Designing a minibinder for the flagellar secretion chaperone FliS

The target is FliS from a Gammaproteobacteria bacterium: MTNVALKAVNQYQSADNSSIAYADPHELILRLMNGAMERIAQARGAIERNETAQKGEFIGKAISIIGGLEGCLDHSQQGELSGNLSDLYQYMIIALTEANMSDDIARLNEISDLLLTIKSAWEQIPDSAKETGA

The starting binder, 83 residues long: SSKLAELEERYERIHSAGMANPGGPEGQTALRELIDLLKEARELRREEEDDDEDDEDEEEYRRLIRGIPSLIAFLIARLASLA

Predicted complex (target, then binder):
Amino acid sequence: MTNVALKAVNQYQSADNSSIAYADPHELILRLMNGAMERIAQARGAIERNETAQKGEFIGKAISIIGGLEGCLDHSQQGELSGNLSDLYQYMIIALTEANMSDDIARLNEISDLLLTIKSAWEQIPDSAKETGA
Amino acid sequence: SSKLAELEERYERIHSAGMANPGGPEGQTALRELIDLLKEARELRREEEDDDEDDEDEEEYRRLIRGIPSLIAFLIARLASLA
Repeated sequence: MTNVALKAVNQYQSADNSSIAYADPHELILRLMNGAMERIAQARGAIERNETAQKGEFIGKAISIIGGLEGCLDHSQQGELSGNLSDLYQYMIIALTEANMSDDIARLNEISDLLLTIKSAWEQIPDSAKETGA
Repeated sequence: SSKLAELEERYERIHSAGMANPGGPEGQTALRELIDLLKEARELRREEEDDDEDDEDEEEYRRLIRGIPSLIAFLIARLASLA
């Protein structure tokens, strides 16, 4: 687990107060994806309530979690897929930053749906293929 | 709408090429190109937000913007299963 992934785990843990440090890397990645989606949902609620400081906090946490997902990628093992996933995560971070500046709920929904779609792809990986952890 | 038609044509070419071997090099190339296409489709929406659109153009745009992530997810699943 890289330093970036550890930071993302800490962001998740401070919100949920659950420790997942022992979880296998595949399970950790699924939980990070769920955590990012939850933070985006909280940001949508904060926008609807005109709570600008909370919105910024929730989007910032979502960005940190996605940065942790990017940090979990193991480019040393075969970089083409990892490189493409890194580019996709960077797109999400930029899109969240833009949505934060413009209170763009539709943009937030788009990123949450993309995360859910990627999570579903990740869940289809066989139990013997735990490639993204150590 | 000719810009939208161009993006849809690119999507179909990427889809066809990627489906030839979704878990191999064709799938990797398709994934990279889909990410680029997603960025361009997003940019098109911002530039044309005040354009005079009809229902067919809006529905075509929505199909494209939803289809790109779905194909991305499919390719990720196939490529990750083979990695």

All structures and binding effects here are model predictions, and experiments might show something different.

1. If we changed Ala73 to Gln and Ala80 to Val in the binder's third helix, should we expect an improvement? Prediction: No, expect a decline. Neither this mutant nor the starting design docks convincingly, so contacts cannot explain the result. The starting design remains the template, the best design so far and the one that receives the next mutations.

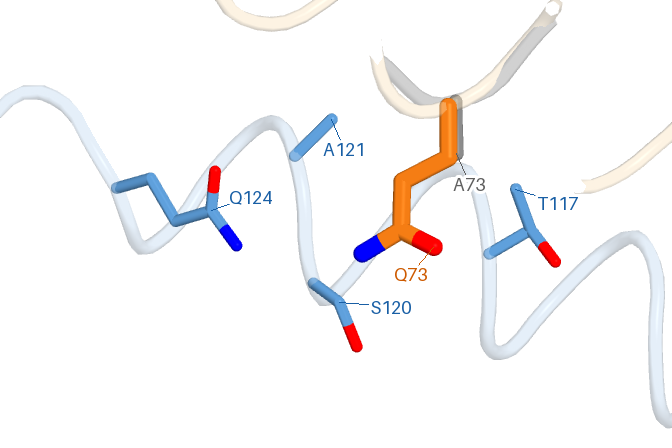
Binder Ala73 to Gln near target Thr117, Ser120, Ala121 and Gln124, with the old side chain gray, the new one orange and target residues blue. Here and below, any dashes link polar atoms that lie close in one sampled model; the discussion ignores those that don't recur across predictions.

2. Assume Arg32 to Phe in helix 2 and Ala77 to Ile in helix 3 were introduced. Is binding predicted to drop? Prediction: Yes, it drops. Both mutations add hydrophobic bulk, but the binder still has no reliable placement, and neither can be singled out.

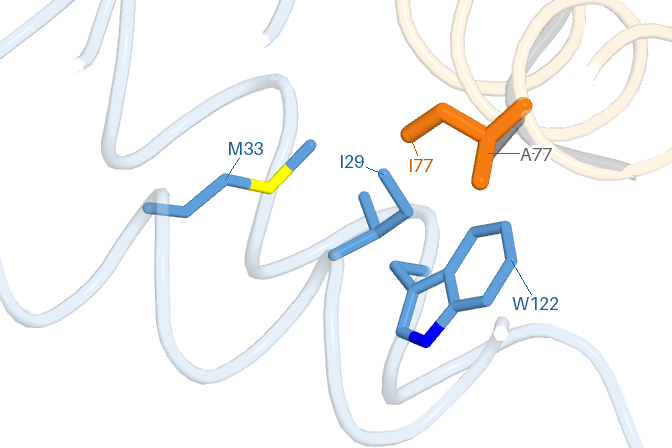
Ala77 to Ile, with the old binder overlaid on the new pose, near target Ile29, Met33 and Trp122.

3. Does the mutant with Leu38 to Trp in helix 2 and Ala73 to Met in helix 3 hold the target more tightly? Prediction: Seemingly not; its modelled grip loosens. The two larger side chains leave the docking uncertain, and the cause of the decline is unclear.

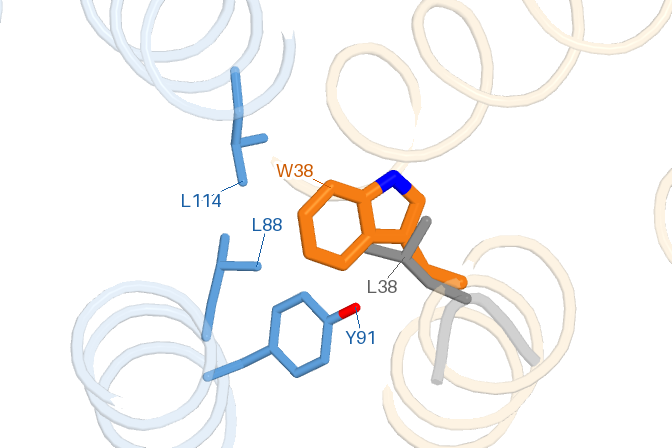
Leu38 to Trp beside target Leu88, Tyr91 and Leu114.

4. Does the mutant with Gln28 to Met in helix 2 and Ile76 to Gln in helix 3 bind less well than the template? Prediction: Yes, less well. One site loses a polar amide and the other gains one, but there is no trustworthy pose in which to judge either.

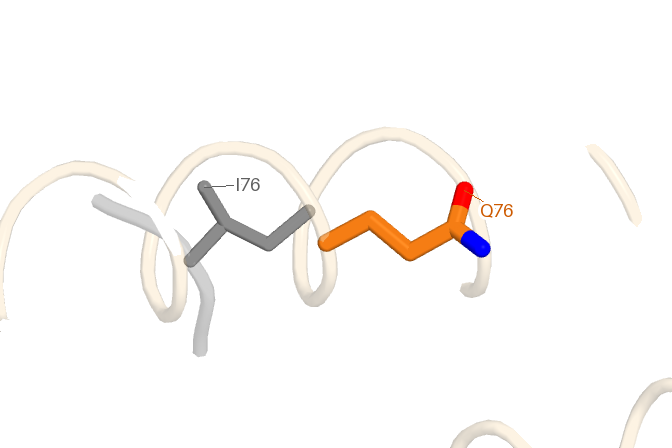
Ile76 to Gln, with the old binder overlaid on the new pose and no target residue near enough to draw.

5. If we changed Leu79 to Gln in helix 3, should we expect the binder to improve? Prediction: No, expect no meaningful change. With the docking unresolved, this says little about whether the position prefers a polar side chain. The template stays.

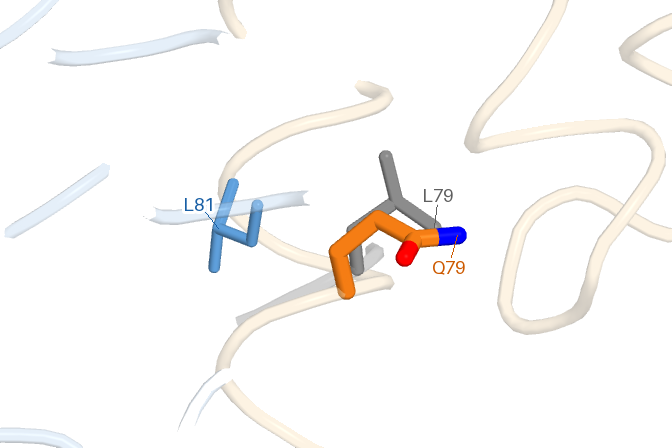
Leu79 to Gln beside target Leu81.

6. Assume Ile72 to Met were introduced in helix 3. Is binding predicted to drop? Prediction: No, it stays about level. Replacing a branched hydrophobic side chain with a flexible one does not settle the binder into a pose, and the mutation is not kept.

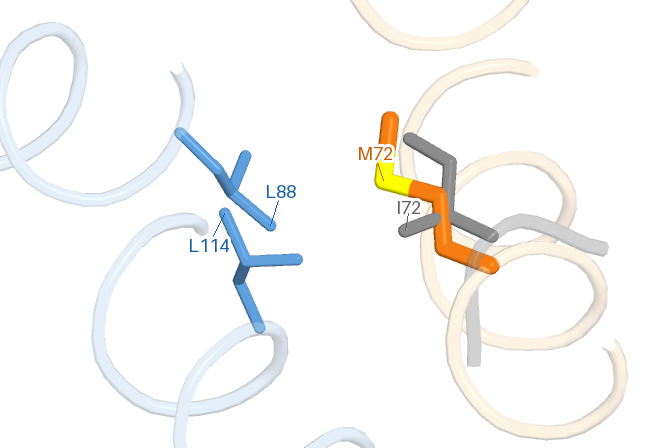
Ile72 to Met beside target Leu88 and Leu114.

7. Does the Ala73 to Ile mutant hold the target more tightly? Prediction: Seemingly not; its computed grip weakens. Isoleucine is bulkier than alanine and less suited to a helix, either of which might matter, but there are no dependable contacts to check.

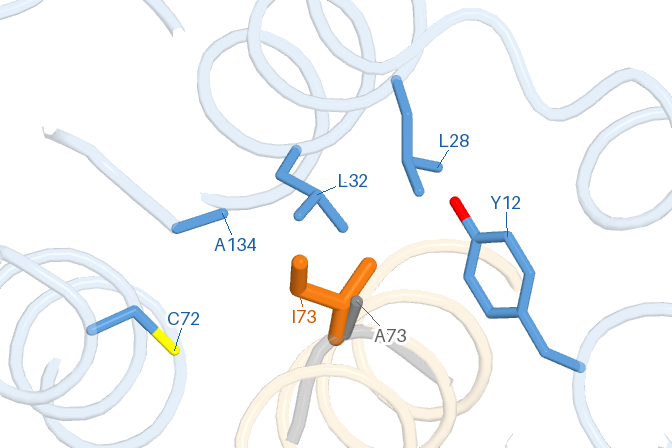
Ala73 to Ile, with the old binder overlaid on the new pose, near target Tyr12, Leu28, Leu32 and Cys72.

8. Does the mutant with Leu38 to Val in helix 2 and Ser81 to Ala in helix 3 bind less well than the template? Prediction: Yes, less well. Both side chains shrink, and the uncertain docking offers no explanation. The starting design is still the template.

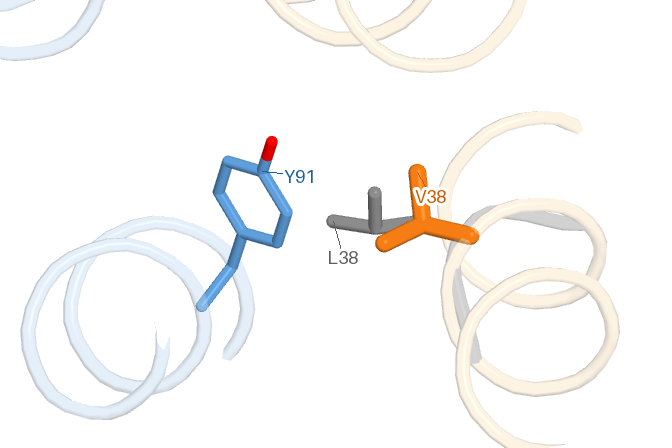
Leu38 to Val, with the old binder overlaid on the new pose, near target Tyr91.

9. If we changed Pro69 to Glu in helix 3, should we expect the binder to improve? Prediction: Yes, expect a large improvement. A credible pose appears, although Glu69 only grazes the target's Asp113, Leu114 and Thr117. Proline lacks a backbone amide hydrogen and can distort a helix, so the gain may come from a more regular helix 3 rather than from the glutamate's own contacts. This mutant becomes the template.

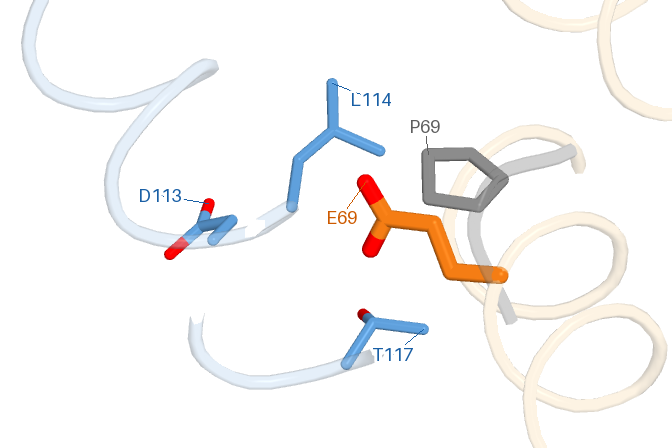
Pro69 to Glu beside target Asp113, Leu114 and Thr117.

10. Assume Leu31 to Glu in helix 2 and Glu69 to Asn were introduced. Is binding predicted to drop? Prediction: Yes, sharply. The defined pose is lost. In the template, Leu31 rests against the target's Asn84, where a charge may be unwelcome, and asparagine at 69 is a poorer helix former than glutamate. Either mutation could be responsible.

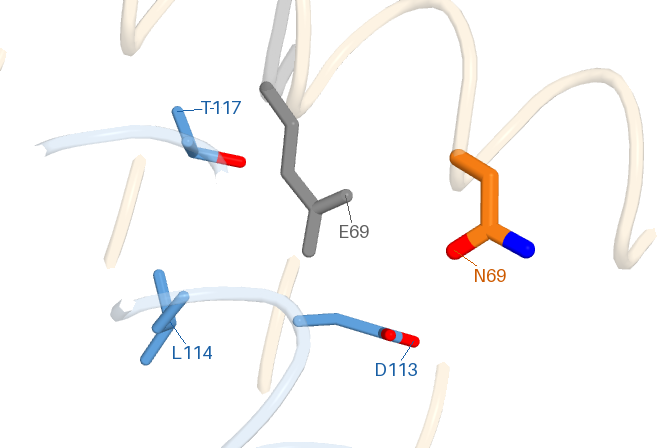
Glu69 to Asn, with the mutant overlaid on the earlier pose, near target Asp113, Leu114 and Thr117.

11. Does the Lys39 to Phe mutant, altered in helix 2, hold the target more tightly? Prediction: Seemingly not; its modelled grip loosens. Lys39 forms a salt bridge with the target's Asp87 and leans on Tyr91. Phenylalanine keeps the Tyr91 contact and reaches Leu88, but cannot pair with the acid. The binder's Gln28 also loses its hold on target Glu80 and the Leu81 backbone. These losses appear to outweigh the added packing.

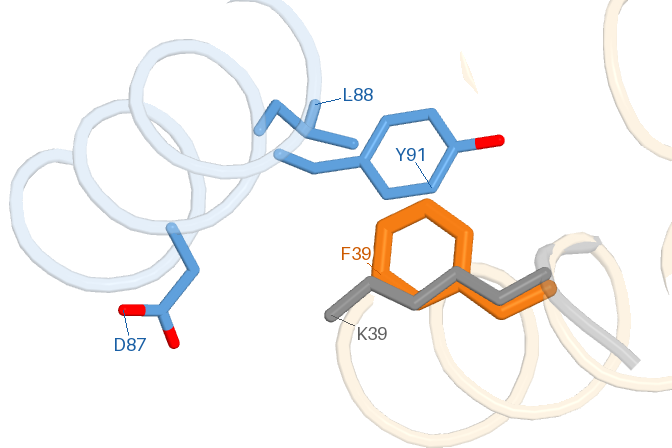
Lys39 to Phe beside target Asp87, Leu88 and Tyr91.

12. Does the Arg46 to Asp mutant, also altered in helix 2, bind less well than the template? Prediction: No, about as well. Arg46 lies against the target's like-charged Arg107, and aspartate turns that encounter into a salt bridge. However, the binder's Arg42 now approaches Arg107, Leu38 shifts from target Leu114 to Tyr91, and Ala77 leaves target Gln124. The gains and losses may cancel, and the template stays.

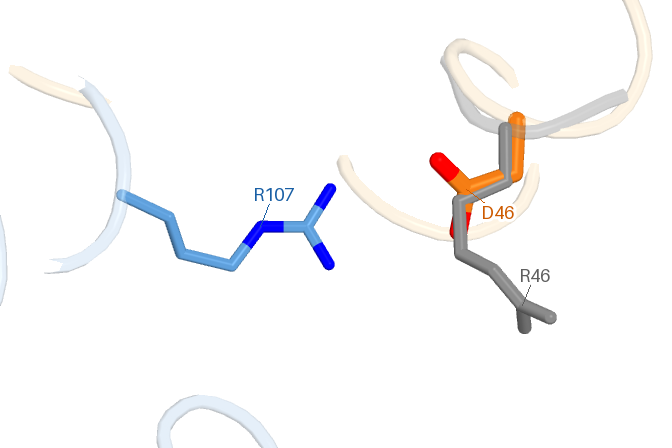
Arg46 to Asp, with the old binder overlaid on the new pose, beside target Arg107.

13. If we changed Ala73 to Tyr, and Ala83 to Pro in the loop ending the binder, should we expect an improvement? Prediction: No, expect a steep decline. The mutant no longer docks convincingly. In the template, Ala73 brushes the target's Thr117, Ser120 and Ala121, and Ala83 brushes Gln77. A ring at 73 may crowd the facing helix, though the proline's share cannot be separated.

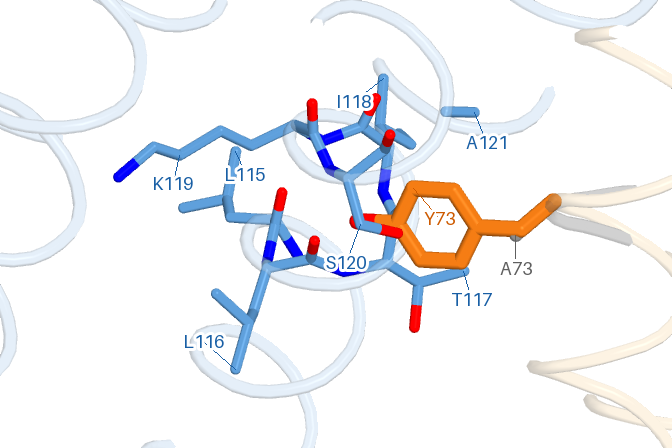
Ala73 to Tyr, with the mutant overlaid on the earlier pose, along target residues Leu115 to Ala121.

14. Assume Ile72 to Met and Ala80 to Leu were introduced together in helix 3. Is binding predicted to drop? Prediction: No, it rises greatly. Ile72 hardly reaches the target's Thr117, whereas Met72 settles against Leu88. Ala80 meets only the target's Ile125, while Leu80 also engages Leu81 and Trp122. Fuller coverage of these hydrophobic residues probably explains the gain. Met72 alone made little difference in mutant 6, but that binder had no settled pose, so Leu80 cannot take sole credit. Both enter the template.

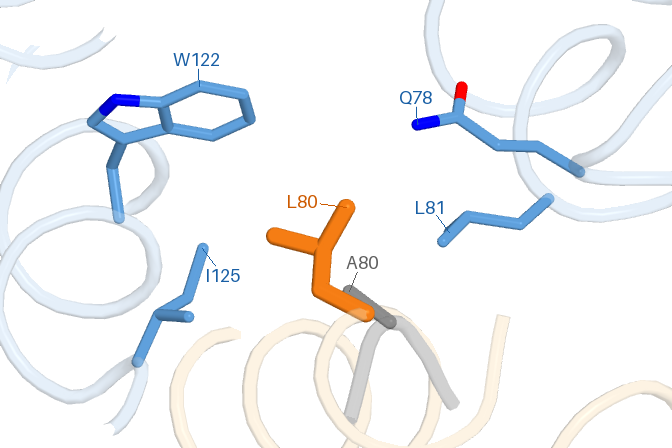
Ala80 to Leu among target Gln78, Leu81, Trp122 and Ile125.

15. Does the mutant with Arg42 to Tyr in helix 2 and Glu69 to Arg hold the target more tightly? Prediction: Seemingly yes, its computed grip tightens. In the template, Glu69 sits close to the target's Asp113, acid against acid. Arg69 removes that repulsion, lies along Asp113 and hydrogen bonds to its backbone and to Thr117. Tyr42 keeps the old arginine's packing on target Glu110 but loses its hydrogen bond to that backbone, and the binder's Leu38 regains contact with target Leu114. The contacts point toward Arg69, though neither mutation is tested alone. Both are carried forward.

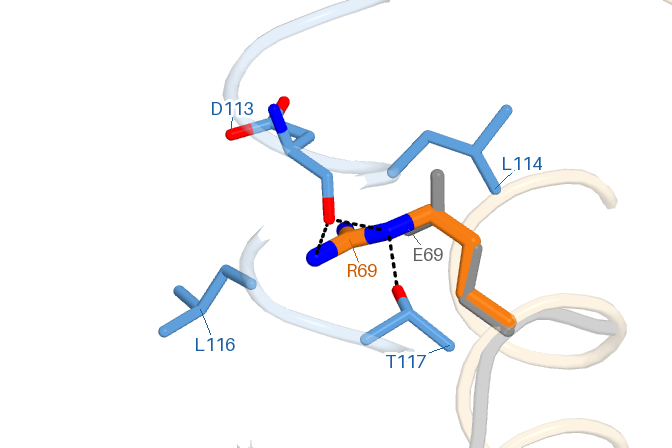
Glu69 to Arg beside target Asp113, Leu114, Leu116 and Thr117.

16. Does the mutant with Lys39 to Met and Leu79 to Phe bind less well than the template? Prediction: Yes, less well. Met39 still touches the target's Tyr91 but gives up the salt bridge to Asp87, while Phe79 meets target Leu81 just as leucine does. As in mutant 11, the missing charge is a likely cause, although Phe79 may contribute.

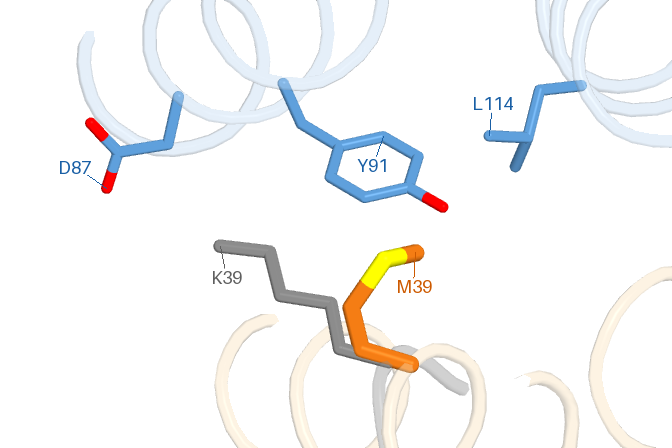
Lys39 to Met beside target Asp87, Tyr91 and Leu114.

17. If we changed the binder's Leu80 to Ile and Ser81 to Val, should we expect an improvement? Prediction: No, expect a decline. Ile80 keeps the same target partners, Leu81, Trp122 and Ile125, and position 81 merely trades a glancing contact with Ile125 for others with Pro126 and Ala129. The contacts do not explain the loss. Two beta-branched residues side by side may weaken the end of helix 3.

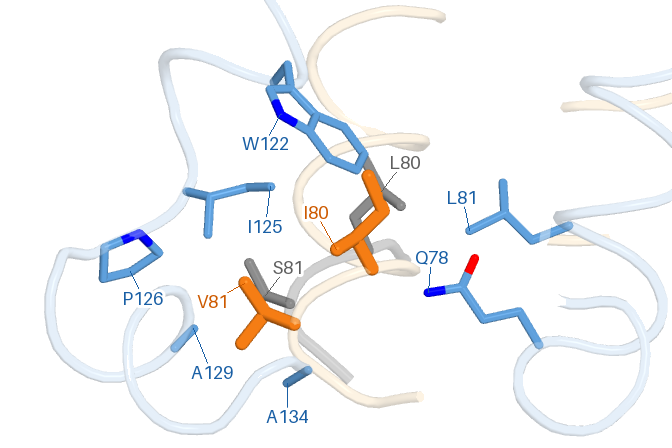
Leu80 to Ile and Ser81 to Val near target Leu81, Trp122, Ile125, Pro126 and Ala129.

18. Assume Gln28 to Lys and Ala73 to Tyr were introduced. Is binding predicted to drop? Prediction: Yes, it drops. Lys28 stays against the target's Glu80 and gains a backbone hydrogen bond involving Asn84, but loses glutamine's packing on Leu81 and hydrogen bond to its backbone. Tyr73 presses on target Ser120, Ala121 and Gln124, which alanine only skims, while the binder's Ala77 loses Gln124. The ring may be displacing its neighbor, but either mutation could account for the decline.

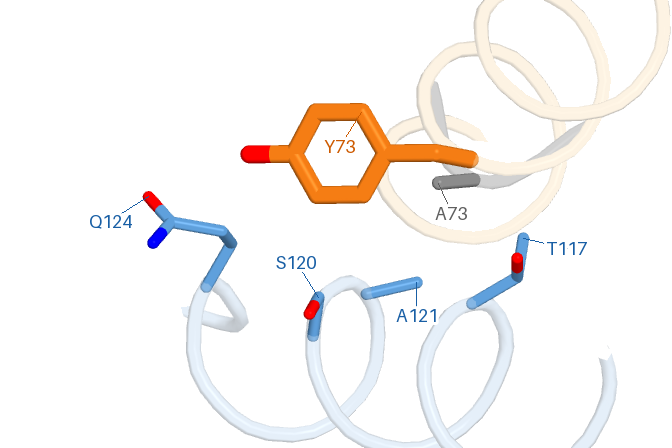
Ala73 to Tyr beside target Thr117, Ser120, Ala121 and Gln124.

The best design overall is mutant 15, which carries Arg42 to Tyr, Pro69 to Arg, Ile72 to Met and Ala80 to Leu relative to the start. It is predicted to bind far better than the starting design, through a confidently modelled interface.

Its sequence: SSKLAELEERYERIHSAGMANPGGPEGQTALRELIDLLKEAYELRREEEDDDEDDEDEEEYRRLIRGIRSLMAFLIARLLSLA

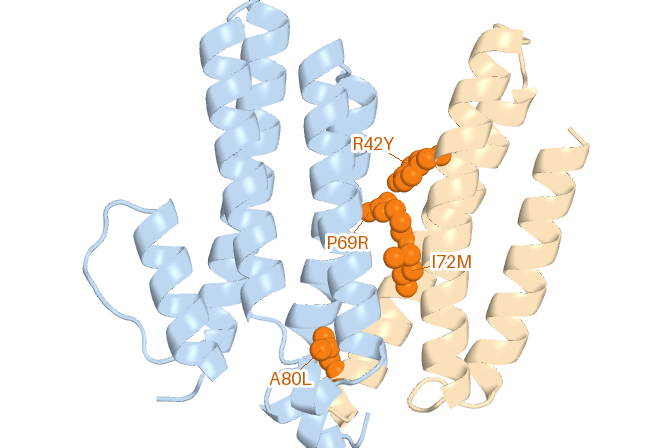
The final complex, with the target pale blue, the binder pale orange and the side chains that differ from the start as orange spheres.

What does FliS want from a binder? The predictions favor two helices that cover its hydrophobic residues and pair with the polar ones alongside. On binder helix 3, Met72 covers target Leu88, Ile76 meets Leu85 and Ala121, Leu79 meets Leu81, and Leu80 fits against Leu81, Trp122 and Ile125. Small alanines at 73 and 77 suit the stretch around target Ala121 and Gln124. At 69, the favored residue is a helix-friendly arginine that can hydrogen bond with target Asp113 and Thr117.

On binder helix 2, the predictions favor positive charges facing target Asp87, supplied by Arg32 and Lys39, and a glutamine at 28 that bonds to the target's Leu81 backbone. Leu31, Ile35 and Leu38 provide nonpolar packing against target Asn84, Leu88 and Leu114. Tyr42 and Arg46 meet target Glu110, though reversing the charge at 46 makes little predicted difference in an earlier template.

The predictions argue against proline at 69, against trading the charge of Lys39 for hydrophobic bulk, and against enlarging Ala73, since every mutant that does so fares worse. Beta-branched residues at 80 and 81 also look unfavorable. Many of these preferences rest on paired mutations or uncertain poses and remain tentative.